Researcher: The starting design is a 63-residue minibinder against a PIN domain-containing protein from Cyanophyceae.

Target sequence: MNGMKLDYLIDTNIFISLFNDQLSEPIPDSQLGYSIITKIELLSFTSLSEEEEKLIRTSLKSLSEISLNSNIADIAEKTIQLRQKYNLKIPDAIIVSSAWETQSILITNDQQLKKINEIEIISLGTKTP

Starting binder sequence: SLEALLERVRDPRRPYFGRIQMLAFVYFRYKRLGSARGARLVMEAVDQAERDEAEAQARRRRQ

The predicted pose of the binder on its target:
């Protein structure tokens, strides 16, 4: 996907925080994307109503989806390297490798990903319960 | 206020993703408050935003 440069890749926990009204900072108004893994994770909740599913799909439709099918060999190699180096679970490793492949900044509130040196990672503020 | 947020997301001058992001936020707030009417108004706004974006894309293809 070299025709449009992606500024940020958004991790699953950011969308969950958005939908739960837990973000105190807005998601940047930039060229945004998400991994297909994030779409799967968001839509796999068994308690989603039809309206909630439509809202999630509509939100993602406005963003760039990083598909495994378009760059699968390069993403797979990066995923292997990241799992070996950082002992990441496969979903996390695919999300991080997608940001690495697209040269985008990963937005995540998962603090365990902050140790990863191959990409730039930022977090968004959350509301105190 | 939720009403003020809903008015801002209906402004077609705002970027499409920004509008959809705020609509998702307002939807879940109305759901937690038990406001079926509020949630329905948000879904109507989502439908309108999708129509607006489809028209904008069609105009770009003609150019």
């Amino acid at each position: 996907m070299n025709g449009m440069k992606l500024d940020y890749l958004i991790d699953t926990n950011i969308f969950i925080s958005l939908f739960n009204d837990q973000l105190s900072e807005p998601i940047p108004d930039s060229q945004l994307g998400y991994s297909i893994i994030t779409k799967i994770e968001l839509l796999s909740f068994t308690s989603l109503s039809e309206e909630e599913e439509k809202l999630i799909r509509t939100s993602l439709k406005s963003l760039s989806e990083i598909s495994l099918n378009s760059n699968i060999a390069d993403i797979a190699e990066k995923t292997i390297q990241l799992r070996q180096k950082y002992n990441l679970k496969i979903p996390d490793a695919i999300i991080v490798s997608s940001a690495w492949e697209t040269q985008s900044i990963l937005i995540t509130n998962d603090q365990q990903l902050k140790k990863i040196n191959e990409i730039e990672i930022i977090s968004l503020g959350t509301k105190t319960p | 206020s939720l009403e003020a947020l809903l008015e801002r997301v209906r402004d077609p001058r705002r970027p499409y993703f920004g509008r959809i992001q705020m609509l998702a936020f307002v939807y879940f707030r109305y759901k937690r408050l038990g406001s079926a009417r509020g949630a329905r108004l948000v879904m109507e706004a989502v439908d309108q935003a999708e129509r607006d974006e489809a028209e904008a894309q069609a105009r770009r293809r003609r150019q």

How does it sit on the target?

Modeller: The predictions cannot place it with any certainty. All structures and binding effects here are computed estimates, and none has been checked by experiment.

Researcher: What does the binder mutation p.Phe28Leu, in helix 2, do?

Modeller: Predicted affinity falls. Neither design has a reliable placement, so contacts cannot explain why.

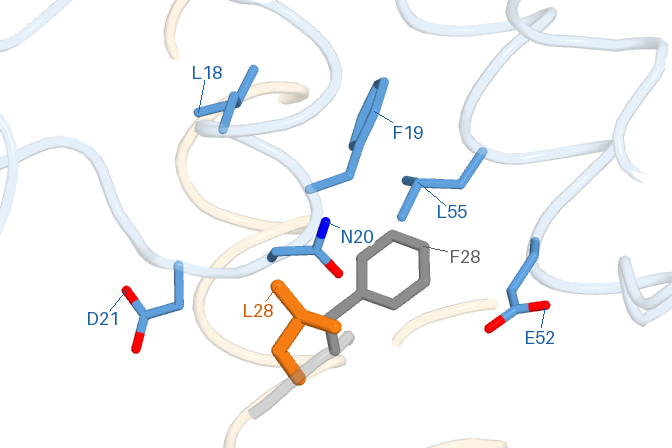
Close-up of p.Phe28Leu, with the old side chain gray, the new one orange, and target residues including Phe19, Glu52 and Leu55 blue. Dashes in these pictures mark polar contacts in a single prediction; some don't hold up in repeat predictions, and the text doesn't count them.

Researcher: And p.Phe17Thr, earlier in that helix?

Modeller: Predicted binding is about the same. Trading the aromatic ring for a small polar group leaves the pose unresolved, and the start remains the current lead.

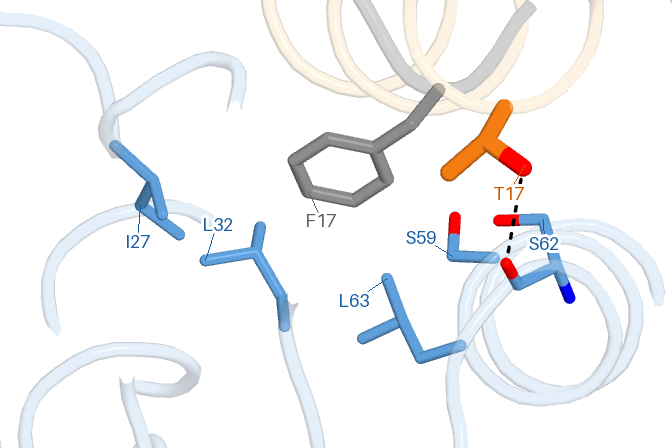
The p.Phe17Thr site with target Ile27, Leu32 and Leu63.

Researcher: What about removing a helix 2 charge with p.Arg29Leu?

Modeller: That is predicted to impair binding. The arginine may offer a useful polar interaction, but there is no dependable pose to show one.

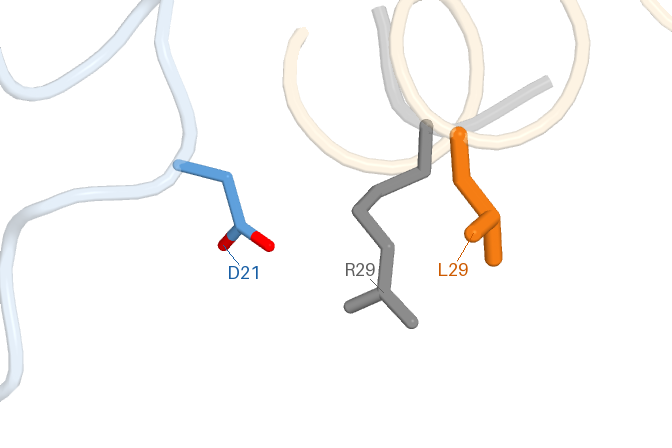
The p.Arg29Leu mutation beside target Asp21.

Researcher: How does p.Phe25Ile, also in helix 2, fare?

Modeller: Predicted affinity rises, and this variant becomes the current lead. The binder now takes a defined position, with its Ile25 against target Leu18 and Asp21. A smaller, branched hydrophobic side chain may fit there more easily than the ring.

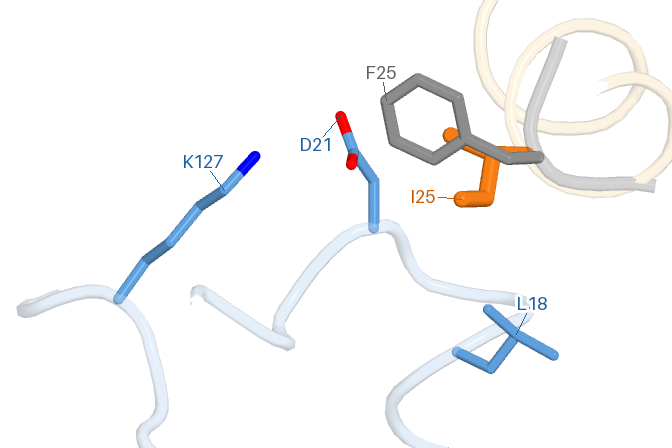
The p.Phe25Ile site with target Leu18, Asp21 and Lys127.

Researcher: With Ile25 kept, what does p.Phe28Ala do?

Modeller: It is predicted to improve binding greatly, and is carried forward. Binder Phe28 lies against target Phe19, Glu52 and Leu55, whereas alanine only grazes target Phe19, Asn20 and Asp21. Binder Gln21 gains contact with target Pro26, and binder Arg29 replaces Ile25 in packing against target Asp21. I infer that the phenyl ring, despite its contacts, holds the helix in a less favorable position.

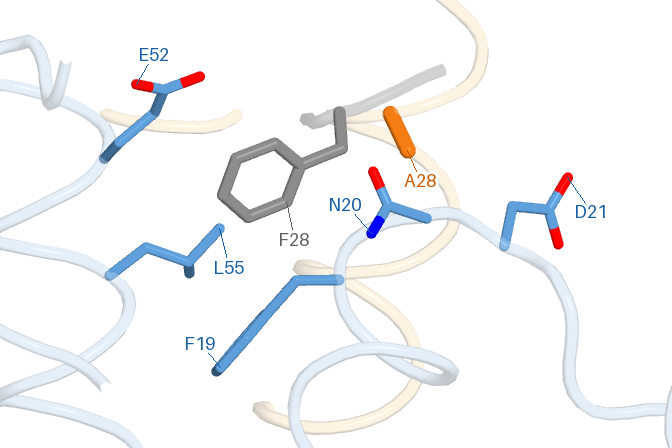
The p.Phe28Ala mutation among target Phe19, Asn20, Asp21, Glu52 and Leu55.

Researcher: What follows from the helix 2 charge reversal p.Arg32Glu?

Modeller: Predicted affinity falls sharply. Binder Arg32 forms a salt bridge with target Asp21, while glutamate finds no lasting partner. Binder Lys31 gains a bridge to target Glu52, but binder Gln21 leaves target Pro26. Bringing a negative charge toward the target's Asp21 is a plausible cause.

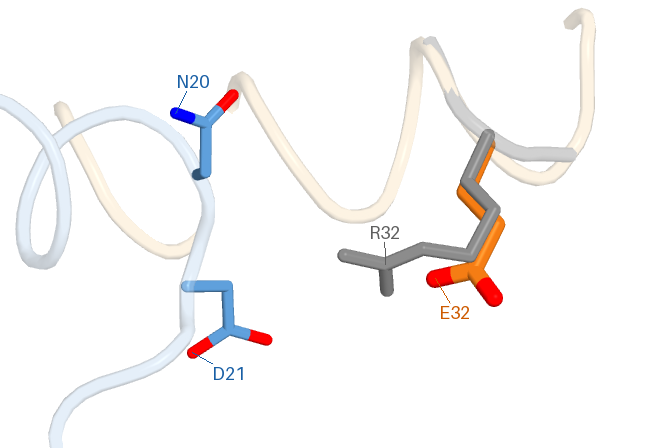
The p.Arg32Glu site with target Asn20 and Asp21.

Researcher: And p.Glu50Trp, in the binder's helix 3?

Modeller: Predicted affinity hardly moves, so the current lead stands. The glutamate makes a salt bridge to target Lys54 and both touches and hydrogen-bonds to target Thr58. Tryptophan rests on target Lys61 instead. Binder Tyr16 gains a hydrogen bond to the backbone of target Thr58, while binder Ile20 and Gln21 lose some packing. These changes may cancel out.

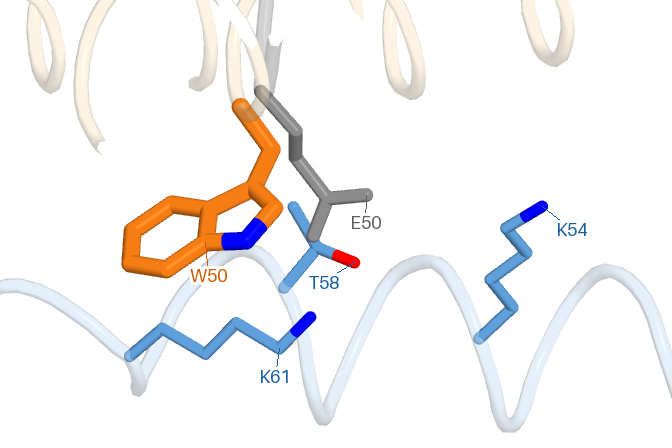
The p.Glu50Trp mutation with target Lys54, Thr58 and Lys61.

Researcher: What about p.Met43Arg, on the same helix?

Modeller: It is predicted to impair binding. Methionine lies along target Glu51 and Lys54, but arginine only brushes the target's Glu50 and Glu51. Binder Ile20, Gln21 and Ile25 all lose packing, which new contacts from binder Tyr27 and Ala28 apparently fail to offset. Nearby acidic residues do not guarantee an arginine a salt bridge.

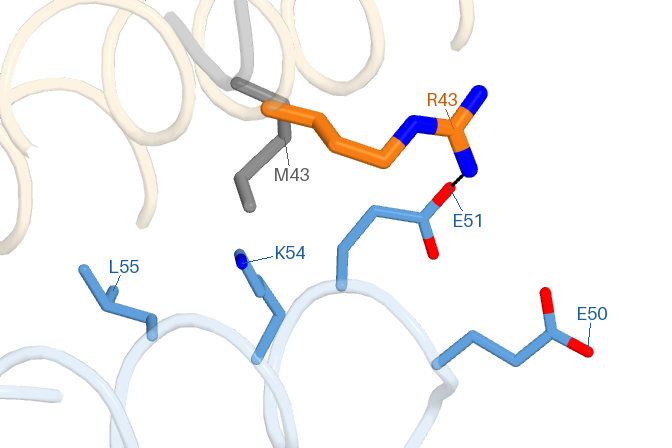
The p.Met43Arg site with target Glu50, Glu51, Lys54 and Leu55.

Researcher: Back in helix 2, how does p.Ala24Trp compare?

Modeller: Predicted affinity falls a long way. Alanine sits against target Leu18, Phe19 and Leu55. Tryptophan keeps those partners and adds target Phe15, Ile56 and Ser59, hydrogen-bonding to the serine, while binder Ile20 loses target Thr58. The large ring probably disturbs the seating of the helix, even though it touches more residues.

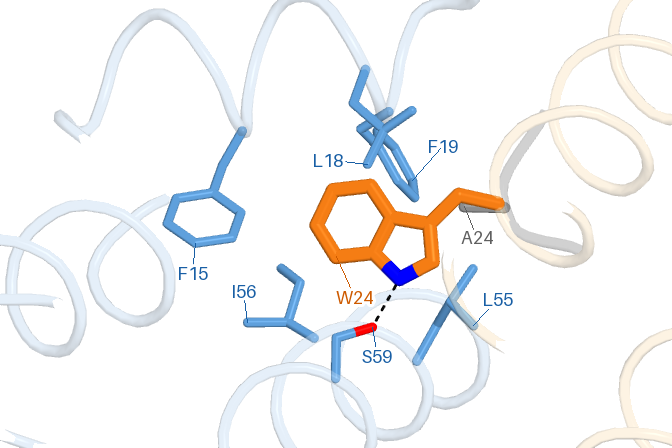
The p.Ala24Trp mutation among target Phe15, Leu18, Phe19, Leu55, Ile56 and Ser59.

Researcher: And p.Ile20Leu, one turn earlier?

Modeller: This variant is predicted to improve binding and becomes the current lead. Isoleucine touches target Thr58 and Ser59, while leucine keeps only Thr58, and binder Ala28 settles against target Asn20. Moving the side chain's branch away from the backbone may ease the fit, and leucine generally suits helices better.

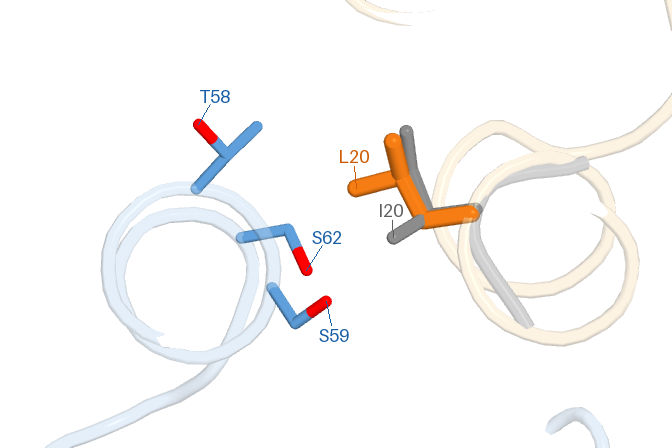
The p.Ile20Leu site with target Thr58, Ser59 and Ser62.

Researcher: On that background, what does p.Tyr27Phe do in helix 2?

Modeller: Predicted binding is essentially unchanged. Removing the hydroxyl costs a hydrogen bond to target Glu51, but the ring still lies against target Glu51 and Leu55 and adds Glu52. That bond appears dispensable, though the current lead keeps tyrosine.

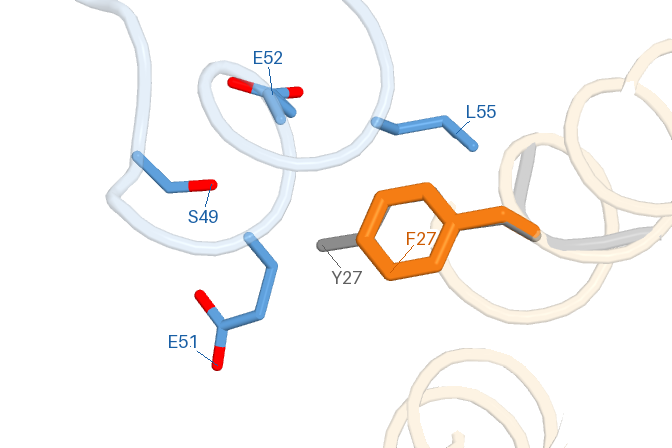
The p.Tyr27Phe mutation with target Glu51, Glu52 and Leu55.

Researcher: What about p.Arg29Thr?

Modeller: Predicted affinity falls. Binder Arg29 rests against target Asp21 and forms a salt bridge with it, despite the nearby positive charge of target Lys127. Threonine offers that aspartate only a hydrogen bond. Elsewhere, binder Met43 gains target Leu55, and binder Glu50 loses its hydrogen bond to target Thr58. Together with the earlier leucine variant, this suggests that arginine's charge and reach matter here.

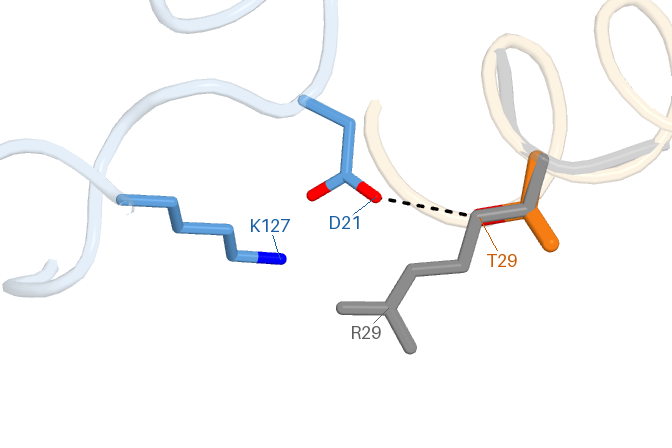
The p.Arg29Thr site with target Asp21 and Lys127.

Researcher: And replacing a ring with an amide, in p.Tyr27Gln?

Modeller: There is little predicted difference. Glutamine hydrogen-bonds to the backbone of target Glu51 and touches target Glu52 and Leu55. Binder Lys31 and Val46 gain contacts as binder Ala24, Ile25 and Asp47 lose some, so the interface seems able to adjust to a nonaromatic residue here.

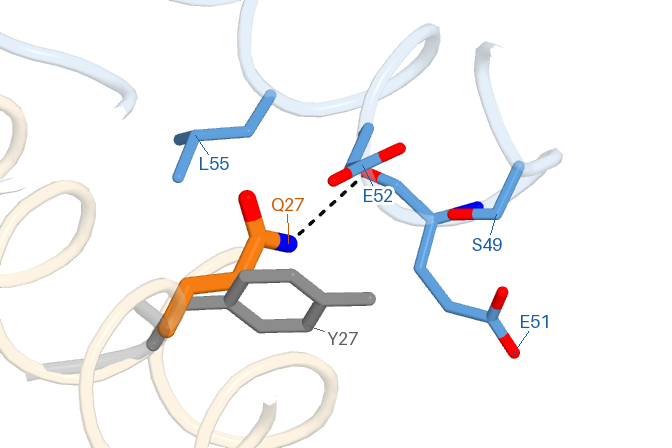
The p.Tyr27Gln mutation with target Glu51, Glu52 and Leu55.

Researcher: How does p.Arg32Lys fare?

Modeller: Predicted affinity stays about level. Lysine keeps the positive charge but loses the salt bridge to target Asp21 and makes no persistent contact, which suggests that this bridge adds little.

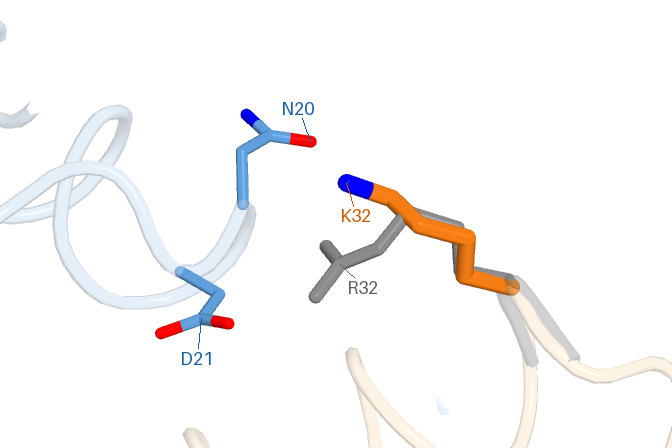
The p.Arg32Lys site with target Asn20 and Asp21.

Researcher: What if that position is uncharged, as in p.Arg32Leu?

Modeller: Again, predicted binding is much the same. Leucine also gives up the bridge and has no stable target partner. The glutamate penalty therefore probably comes from adding negative charge, since losing the positive one is tolerated.

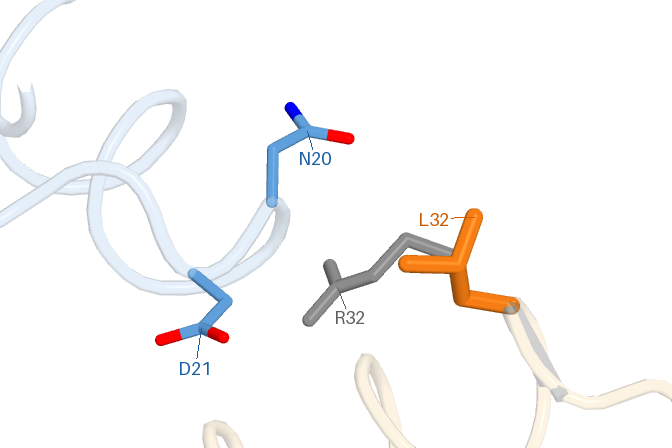
The p.Arg32Leu mutation beside target Asn20 and Asp21.

Researcher: What does p.Ala28His do?

Modeller: It leaves predicted affinity roughly where it is, so alanine stays. Histidine keeps the contact with target Asn20, adds Asp21 and hydrogen-bonds to the backbone of target Phe19. Binder Met43 gains packing while binder Gln21 and Ala24 lose some. Size alone thus seems not to explain the phenylalanine result, since this polar ring is accommodated with different contacts.

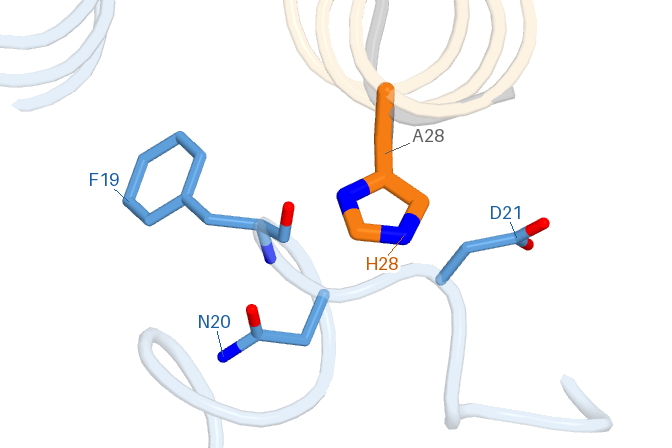
The p.Ala28His site with target Phe19, Asn20 and Asp21.

Researcher: And p.Ile25Glu?

Modeller: That is predicted to impair binding severely. Glutamate touches target Leu18, as isoleucine does, but puts its charge close to target Asp21. Repulsion and the cost of placing a carboxylate against a hydrophobic residue probably outweigh the gains: binder Ala28 meeting target Asp21, and binder Glu50 bridging to target Lys61.

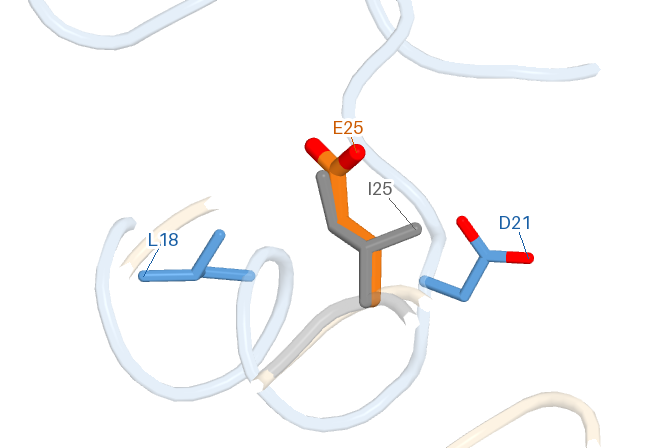
The p.Ile25Glu mutation with target Leu18 and Asp21.

Researcher: In helix 3, what about p.Asp47Ala?

Modeller: No appreciable change in binding is predicted. The aspartate's salt bridge to target Lys54 disappears, and alanine makes no sustained contact. Such bridges often contribute little when water competes for the charges.

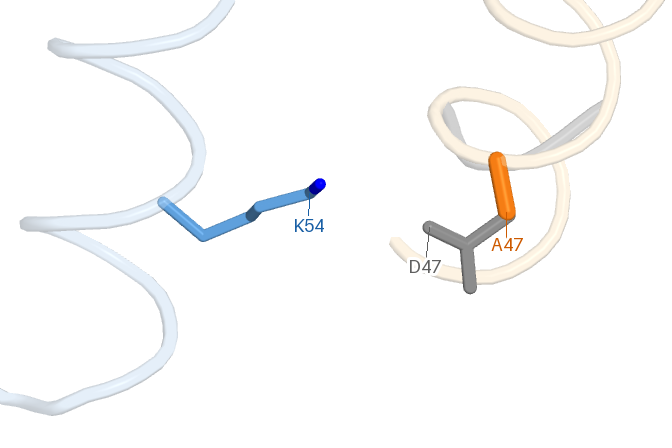
The p.Asp47Ala site beside target Lys54.

Researcher: How does p.Glu50Met compare?

Modeller: Predicted affinity is similar. Methionine preserves the packing against target Thr58 but gives up the hydrogen bond to it and the salt bridge to target Lys54. As with tryptophan, those polar links appear replaceable.

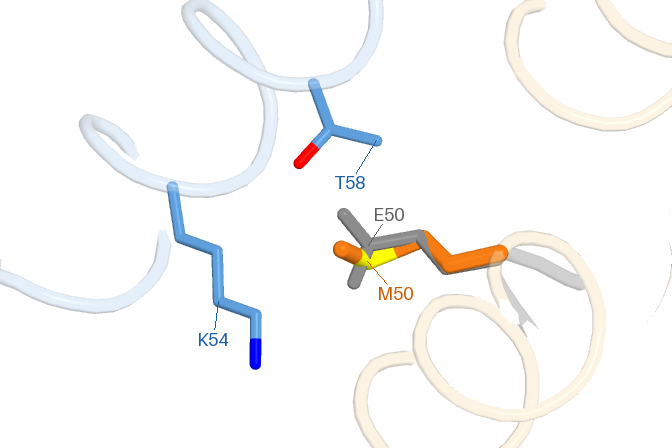
The p.Glu50Met mutation with target Lys54 and Thr58.

Researcher: Which design is best overall?

Modeller: The one combining p.Phe25Ile, p.Phe28Ala and p.Ile20Leu. Its predicted binding is far better than the start's, and its interface is modelled with confidence.

Final binder sequence: SLEALLERVRDPRRPYFGRLQMLAIVYARYKRLGSARGARLVMEAVDQAERDEAEAQARRRRQ

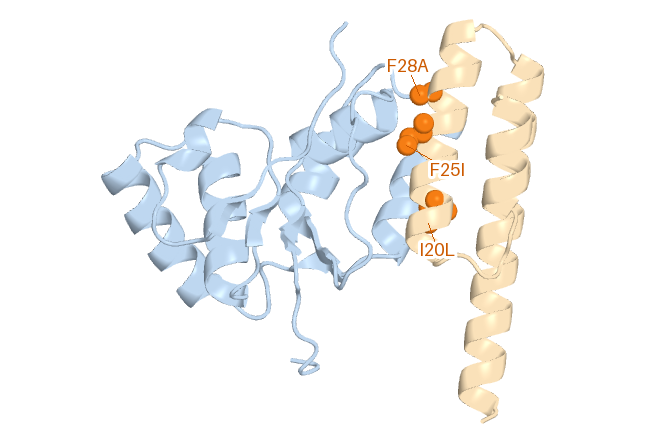
The whole final complex, with the target pale blue, the binder pale orange, and binder Leu20, Ile25 and Ala28 as orange spheres.

Researcher: So what does this target want from a binder?

Modeller: The predictions favor an interface carried by helix 2, with small or medium hydrophobic side chains at its center. Binder Leu20 meets target Thr58, binder Ala24 fits against target Phe19 and Leu55, and binder Ile25 covers target Leu18. At binder position 28, beside target Asn20, alanine and histidine serve about equally. Toward one end, binder Gln21 hydrogen-bonds to the backbone of target Ile27, and binder Phe17 lies on target Ile27, Leu32 and Leu63, though neither residue's value is isolated in this pose.

Near target Asp21, the predictions favor arginine at binder position 29, while position 32 accepts arginine, lysine or leucine. Binder position 27 takes tyrosine, phenylalanine or glutamine. On the binder's helix 3, methionine is preferred to arginine at 43, and the salt bridges from 47 and 50 can each be given up singly.

The predictions argue most strongly against glutamate at binder positions 25 and 32, tryptophan at 24 and phenylalanine at 28. On the starting design, they also disfavor leucine at 28 and phenylalanine at 25. A well-seated helix that keeps negative charge away from target Asp21 appears to matter more than extra contacts.